# Substitutions in a minibinder against a winged helix-turn-helix regulator

A surface built largely from loops, with acidic and basic side chains scattered among nonpolar ones, poses an awkward chemical problem: a binder must cover the greasy parts while accommodating the charges beside them. Here that surface belonged to a winged helix-turn-helix transcriptional regulator from Pseudomonadota, and the binder was a helical protein of 64 residues.

Target sequence: MMSDVRIWLDRLSSLHKSQMRKAACAAGMQLVHLEILQYLSMCNRYSNTAQALGEYLGQTKGSLSQSLAFMEEAGYIERKPDPVDRRYARLFLTKEGKALLKRIDSGKILAPDFPEDDAAVEMIQRLLSDWQSHNGLKSFGQCKSCRFNKTVDGGRSQCMLTGEALSKSDVRKICREHEFSSTASAPLS

Starting binder: QGNMYIIYIALQRLKRKDIKEYKELYKEFKKIRKEFAKNPDDEEIEERERKLLEKIKEALERNQ

Predicted complex (target, then binder):
């Protein structure tokens, strides 16, 4: 028998996606295009690649290639060469892409706001983290909870992998290379 | 893909900290870049990048 959590999670997830699809349609695009905008608005500079996007969305490389081409032709994203190896591409939202996402967020009157509750967020994050761990999936967590994030004097953060400073905005972004400090359980932070 | 940026920067940290694993790991990095030039769509390259980054993380942790 399905647990009560699984039943209502399935129903909530289906409803949420339906509302997102309606918002995307009202803006003249498909759900995956809205998901690309949202991911690129949330991800850090280490995670803005087609591979990371595909892993995050659970989409194949070929499926995303067509969607990314559409978004680039429409002027909502742009590609730039990777600073280390110019044969790799990095993805960025354009001004138009940011403005479109902002308009979609402000215009979704058919979708109710989700309740803002720290306890509810923590429960959802814990469930997500446990399922990701069980399936060998990347957490895509925020830098602020990453095992490689070090807080230095003055309250500033630094990534131990890259040595780069992380602003207050940076630590709230999601990262493809995120790992919790312990694999036994996800810390609540 | 994408991992190349973090891999290179993390390798430069190994070099600056004079960590002995740097030379071997940098050789693997160069091999990956060479194979990418031959066959950019090779899925094995992405797995090799992942494994290389894991080794770099381990080396950094052992030395700080």
């Amino acid at each position: 028998m399905m647990s009560d959590v699984r039943i209502w999670l399935d129903r909530l997830s289906s409803l949420h996606k339906s509302q997102m699809r309606k918002a995307a349609c009202a803006a003249g695009m498909q759900l995956v295009h809205l998901e690309i905008l949202q991911y690129l608005s949330m991800c850090n500079r280490y995670s803005n690649t087609a591979q990371a996007l595909g892993e995050y969305l659970g989409q194949t490389k070929g499926s995303l290639s067509q969607s990314l081409a559409f978004m680039e032709e429409a002027g909502y994203i742009e590609r730039k060469p990777d600073p280390v190896d110019r044969r790799y591409a990095r993805l960025f939202l354009t001004k138009e892409g940011k403005a479109l996402l902002k308009r979609i967020d402000s215009g979704k009157i058919l979708a109710p706001d989700f309740p803002e509750d720290d306890a509810a967020v923590e429960m959802i994050q814990r469930l997500l983290s446990d399922w990701q761990s069980h399936n060998g999936l990347k957490s895509f967590g925020q830098c602020k909870s990453c095992r490689f994030n070090k807080t230095v004097d003055g309250g500033r953060s630094q990534c131990m992998l890259t040595g780069e400073a992380l602003s207050k905005s940076d630590v709230r972004k999601i990262c493809r290379e995120h790992e919790f400090s312990s694999t036994a359980s996800a810390p609540l932070s | 893909q994408g991992n190349m940026y973090i891999i290179y920067i993390a390798l430069q940290r190994l070099k600056r900290k004079d960590i002995k694993e740097y030379k071997e790991l940098y050789k693997e990095f160069k091999k990956i870049r060479k194979e990418f030039a031959k066959n950019p769509d090779d899925e094995e390259i992405e797995e090799r990048e992942r494994k290389l980054l894991e080794k770099i993380k381990e080396a950094l942790e052992r030395n700080q």

All structures and changes in binding came from computation, and none was measured. Each trial was compared with the working design, the best sequence up to that point.

## Trial 1: L60Y

Tyrosine replaced the binder's Leu60 in helix 3. The starting design could not be placed reliably on the target, so the leucine had no known partners. The variant underperformed in silico. Its placement was also uncertain, leaving no structural explanation.

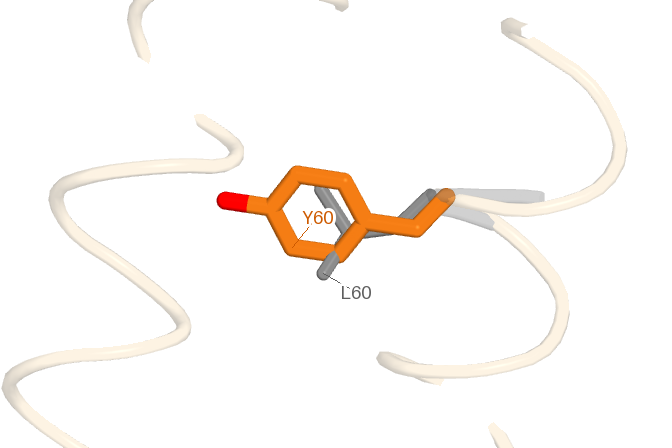
L60Y, with the old binder laid onto the new pose, the old side chain gray and the new orange; target residues, blue in these close-ups, are too distant to be drawn. Dashes in these pictures mark polar contacts in a single prediction; the description keeps to bonds found in a majority of the models.

## Trial 2: F36M and L53E

The binder's Phe36 in helix 2 became methionine and Leu53 in helix 3 became glutamate; neither had assignable contacts. Together they were predicted to diminish binding. No dependable pose emerged, and their effects could not be separated.

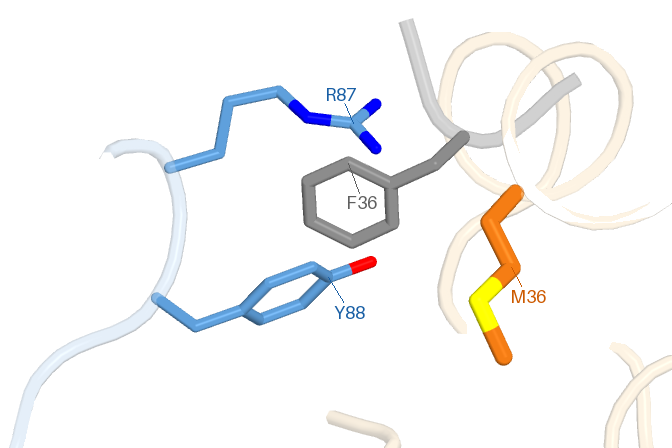
F36M beside the target's Arg87 and Tyr88.

## Trial 3: A10L and R33Q

This trial enlarged the binder's Ala10 in helix 1 and removed the charge of Arg33 in helix 2, both without known partners. Predicted binding was essentially unchanged. The pose stayed unresolved, and the pair was set aside.

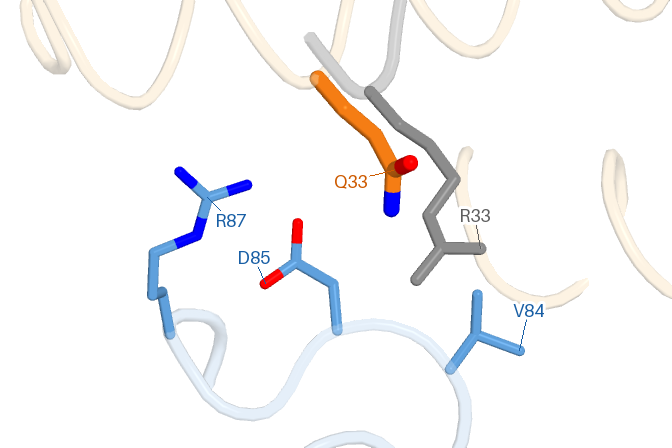
R33Q near the target's Val84, Asp85 and Arg87.

## Trial 4: R33Q and K57T

R33Q was next paired with threonine in place of the binder's Lys57 in helix 3, whose contacts were equally unknown. This combination underperformed in silico. With no trustworthy pose and neither substitution tested alone, the cause remained open.

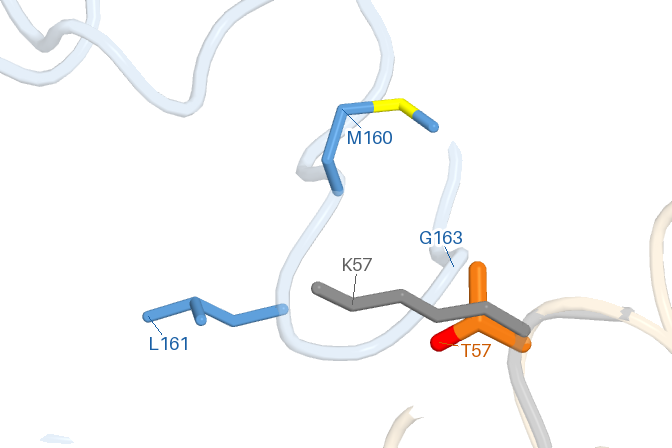
K57T near the target's Met160, Leu161 and Gly163, with the old binder laid onto the new pose.

## Trial 5: E46R

The charge of the binder's Glu46, in helix 3 and without an established partner, was reversed. The reversal was predicted to diminish binding. The complex remained too uncertain to show why.

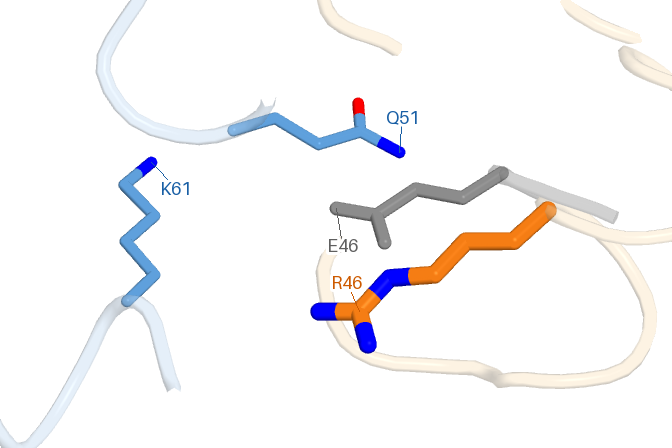
E46R with the target's Gln51 and Lys61.

## Trial 6: G2R

Arginine replaced Gly2 in the binder's N-terminal loop, where no contacts could yet be assigned. In silico, the variant underperformed the working design, which was still the starting sequence. It yielded no reliable contacts to interpret.

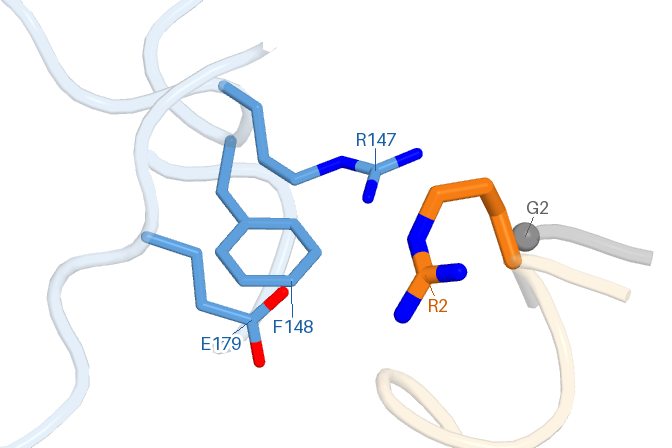
G2R near the target's Arg147, Phe148 and Glu179, with the old binder laid onto the new pose.

## Trial 7: I9L

The binder's Ile9 in helix 1, with no defined partners, became its isomer leucine. The variant outperformed the start in silico and became the working design.

A credible pose appeared, with Leu9 against the target's Tyr46, Thr162 and Glu164. Leucine branches farther from the backbone and suits helices better than isoleucine, which may have helped helix 1 settle there.

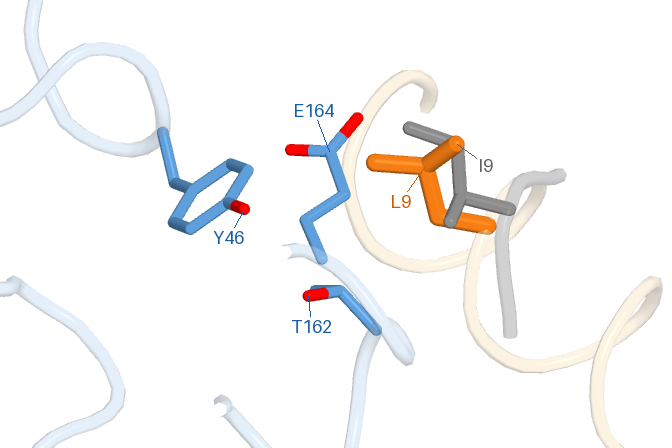
I9L among the target's Tyr46, Thr162 and Glu164.

## Trial 8: R33Y

The binder's Arg33, which formed a salt bridge with the target's Asp85 while lying near the like-charged Arg87, became tyrosine. This was predicted to diminish binding. The pose became unreliable again, suggesting that arginine's polar attachment to this loop outweighed any repulsion.

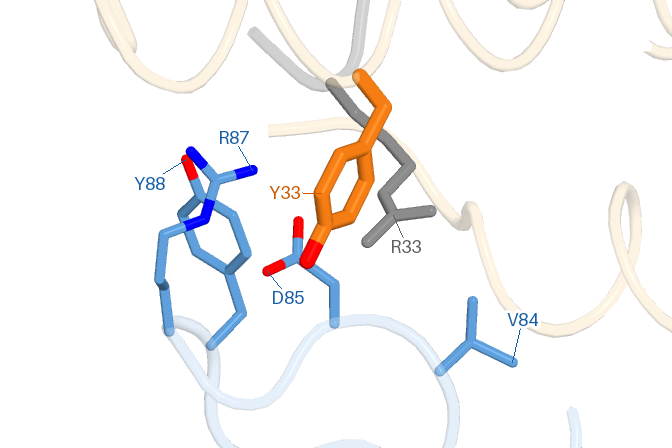
R33Y beside the target's Val84, Asp85, Arg87 and Tyr88.

## Trial 9: N3R and L9H

Two helix 1 residues changed together. Asn3, hydrogen-bonded to the target's Arg176, became arginine, and Leu9, resting on the target's Tyr46, Thr162 and Glu164, became histidine. The pair was predicted to boost binding greatly, and both were carried forward.

Arg3 lay along the target's Arg176 and Glu177, forming a salt bridge with the glutamate despite the positive charge next door. His9 retained Thr162 and Glu164. Elsewhere, the binder's Glu46 paired with Arg176, Gln1 met Gln51, and Arg33 settled against Asp85. The added charge pairs plausibly helped, but this trial could not divide the credit between the substitutions.

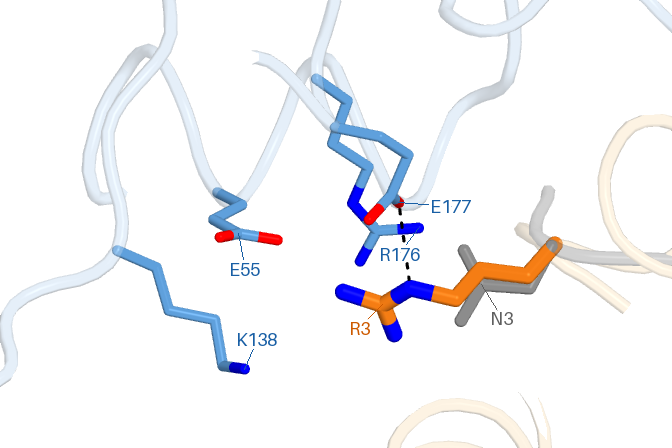
N3R with the target's Glu55, Lys138, Arg176 and Glu177.

## Trial 10: R33F

Phenylalanine replaced the binder's Arg33, which lay against the target's Asp85 in a salt bridge, still close to Arg87. The variant underperformed by a wide margin in silico.

Phe33 touched both residues and made a backbone hydrogen bond to Arg87, but the salt bridge was gone. The binder's Tyr5 also left the target's Arg90, and Glu46 approached the like-charged Glu55, although Glu49 gained a hydrogen bond to Tyr88. As with tyrosine, a ring seemed a poor substitute for arginine's charge and hydrogen bond donors.

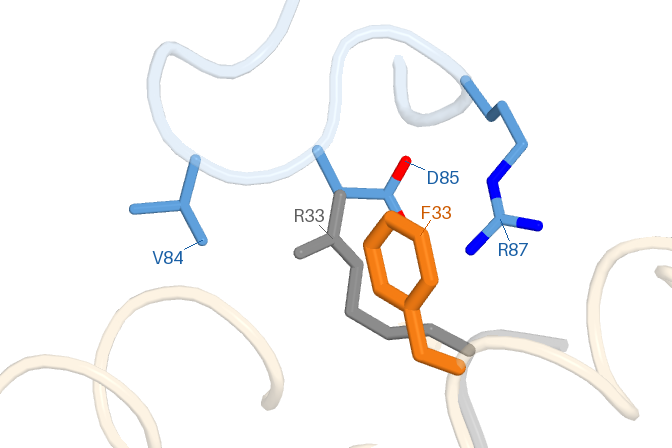
R33F near the target's Val84, Asp85 and Arg87.

## Trial 11: Q1G

The binder's terminal Gln1, which rested on the target's Gln51 and hydrogen-bonded to it, was cut back to glycine. The substitution was predicted to boost binding and joined the working design.

Gly1 only grazed the target's Gln51 and Tyr88. The contacts did not explain the gain, though a smaller, more flexible terminus may have fitted more easily.

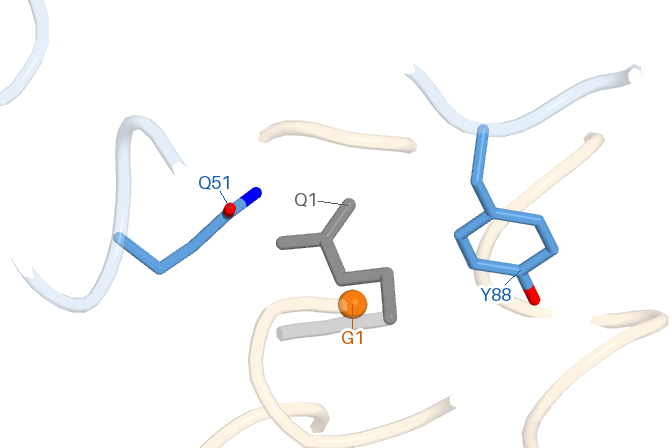
Q1G beside the target's Gln51 and Tyr88.

## Trial 12: R13F

In helix 1, the binder's Arg13 leaned on the target's Met160 and hydrogen-bonded to its backbone. With phenylalanine there, the variant outperformed the working design in silico and replaced it.

The ring covered the target's Met160, Thr162 and Gly163, an uncharged stretch that probably rewarded a flat hydrophobic group. The binder's Gly2 gained a backbone hydrogen bond to Arg90, His9 reached Tyr46, and Phe29 met Val84. In exchange, its Met4 lost contact with Tyr88, Tyr5 with Glu164, and Ile6 with Leu161.

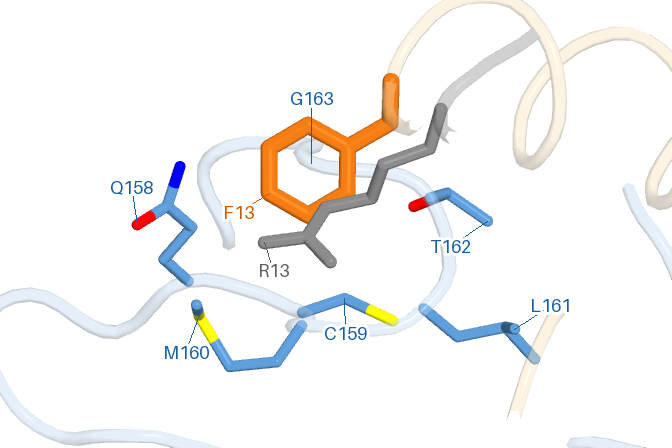
R13F against the target's stretch from Gln158 to Gly163.

## Trial 13: F36E

The binder's Phe36, in helix 2 against the target's Asp85, Arg87 and Tyr88, became glutamate. Predicted binding held about level, and phenylalanine stayed. Glu36 gave up the packing and sat near the like-charged Asp85, so the ring's contacts apparently contributed little.

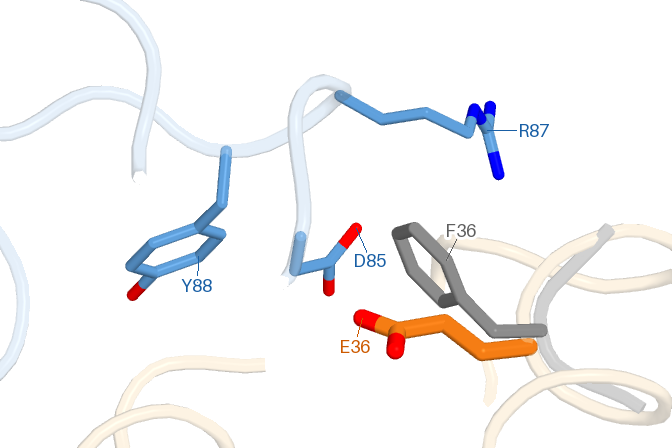
F36E near the target's Asp85, Arg87 and Tyr88.

## Trial 14: G2Y

Tyrosine replaced the binder's Gly2, whose backbone hydrogen-bonded to the target's Arg90. The larger residue was predicted to diminish binding.

Tyr2 kept that bond, touched the target's Thr49 and Gln51, and hydrogen-bonded to Glu55. However, the binder's Glu46 lost its hydrogen bond and packing with Gln51. Since arginine had also fared poorly here, albeit in an uncertain complex, bulk at this position may have crowded its neighbours.

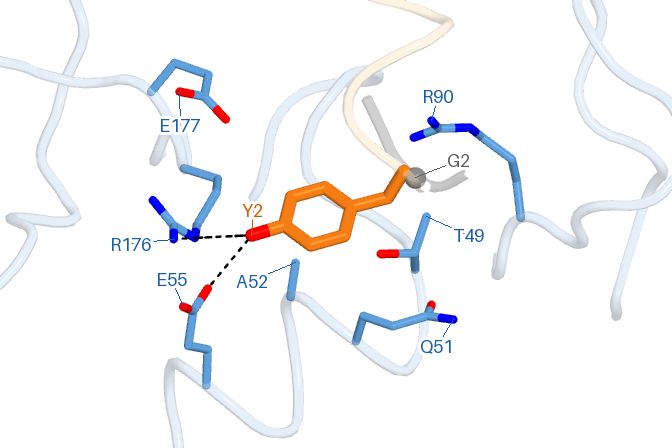
G2Y among target residues including Thr49, Gln51, Glu55 and Arg90.

## Trial 15: F36Y

A hydroxyl was added to the binder's Phe36, which lay on the target's Asp85, Arg87 and Tyr88. The variant matched the working design in silico and was not adopted. Tyr36 kept the same partners without gaining a hydrogen bond, consistent with a tolerant position.

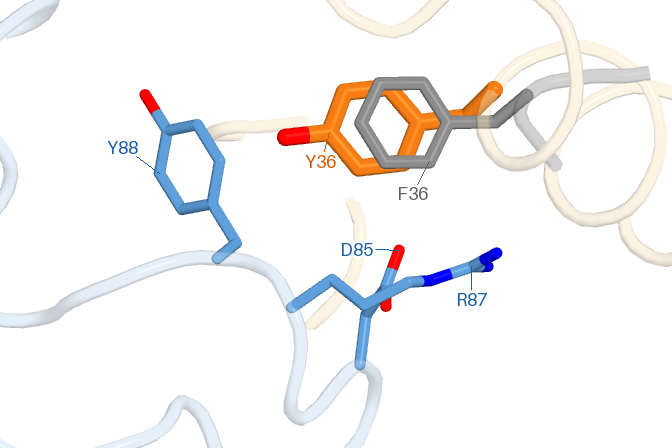
F36Y beside the target's Asp85, Arg87 and Tyr88.

## Trial 16: R3N

The binder's Arg3, lying along the target's Arg176 and salt-bridged to Glu177, reverted to asparagine. The reversion underperformed in silico.

Asn3 recovered its hydrogen bond to Arg176, and the binder's Ile6 regained Leu161, but the salt bridge disappeared. This isolated a benefit of arginine, probably its pairing with Glu177. The contribution of L9H alone remained unknown.

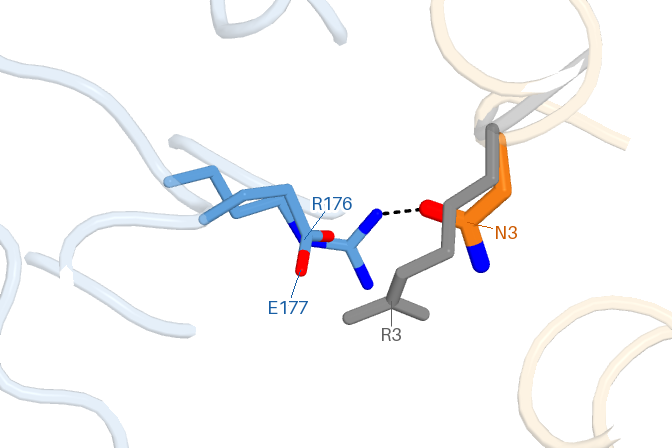
R3N with the target's Arg176 and Glu177.

## What the target wants from a binder

The best design came from trial 12 and carried Q1G, N3R, I9H (by way of leucine) and R13F. It far outperformed the start in silico, with a confidently modelled interface.

Final binder: GGRMYIIYHALQFLKRKDIKEYKELYKEFKKIRKEFAKNPDDEEIEERERKLLEKIKEALERNQ

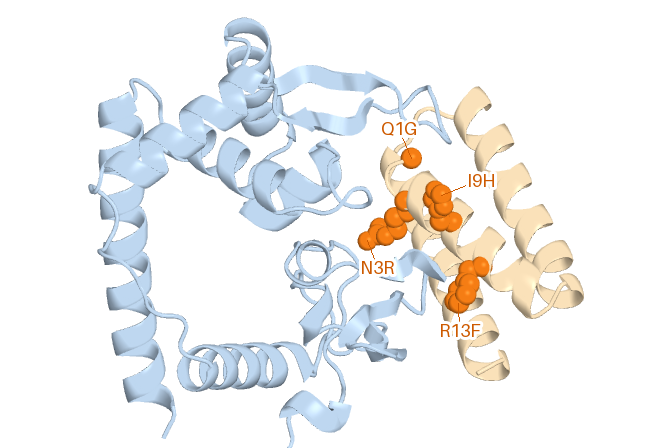
The final complex, with the target pale blue, the binder pale orange and side chains that differ from the start as orange spheres.

The predictions favored an interface built around the binder's helix 1: arginine at position 3 for the target's Glu177, leucine or histidine at 9 against Tyr46 and Thr162, and phenylalanine at 13 over Met160, Thr162 and Gly163. The binder's Tyr5 and Ile6 added packing around the target's Tyr46 but were never varied.

In helix 2, the predictions favored keeping Arg33, which in the final model hydrogen-bonded to the backbone of the target's Val84, whereas position 36 tolerated tyrosine or glutamate. In helix 3, the binder's Leu53 and Leu60 covered the target's Leu161, while Glu54, Lys57 and Glu61 paired with Lys138, Glu179 and Arg147, respectively. These contacts were not individually tested in that pose.

At the binder's N-terminus, the predictions favored glycine at positions 1 and 2. They argued against bulky side chains at 2, aromatic rings at 33, and giving up the positive charge at 3.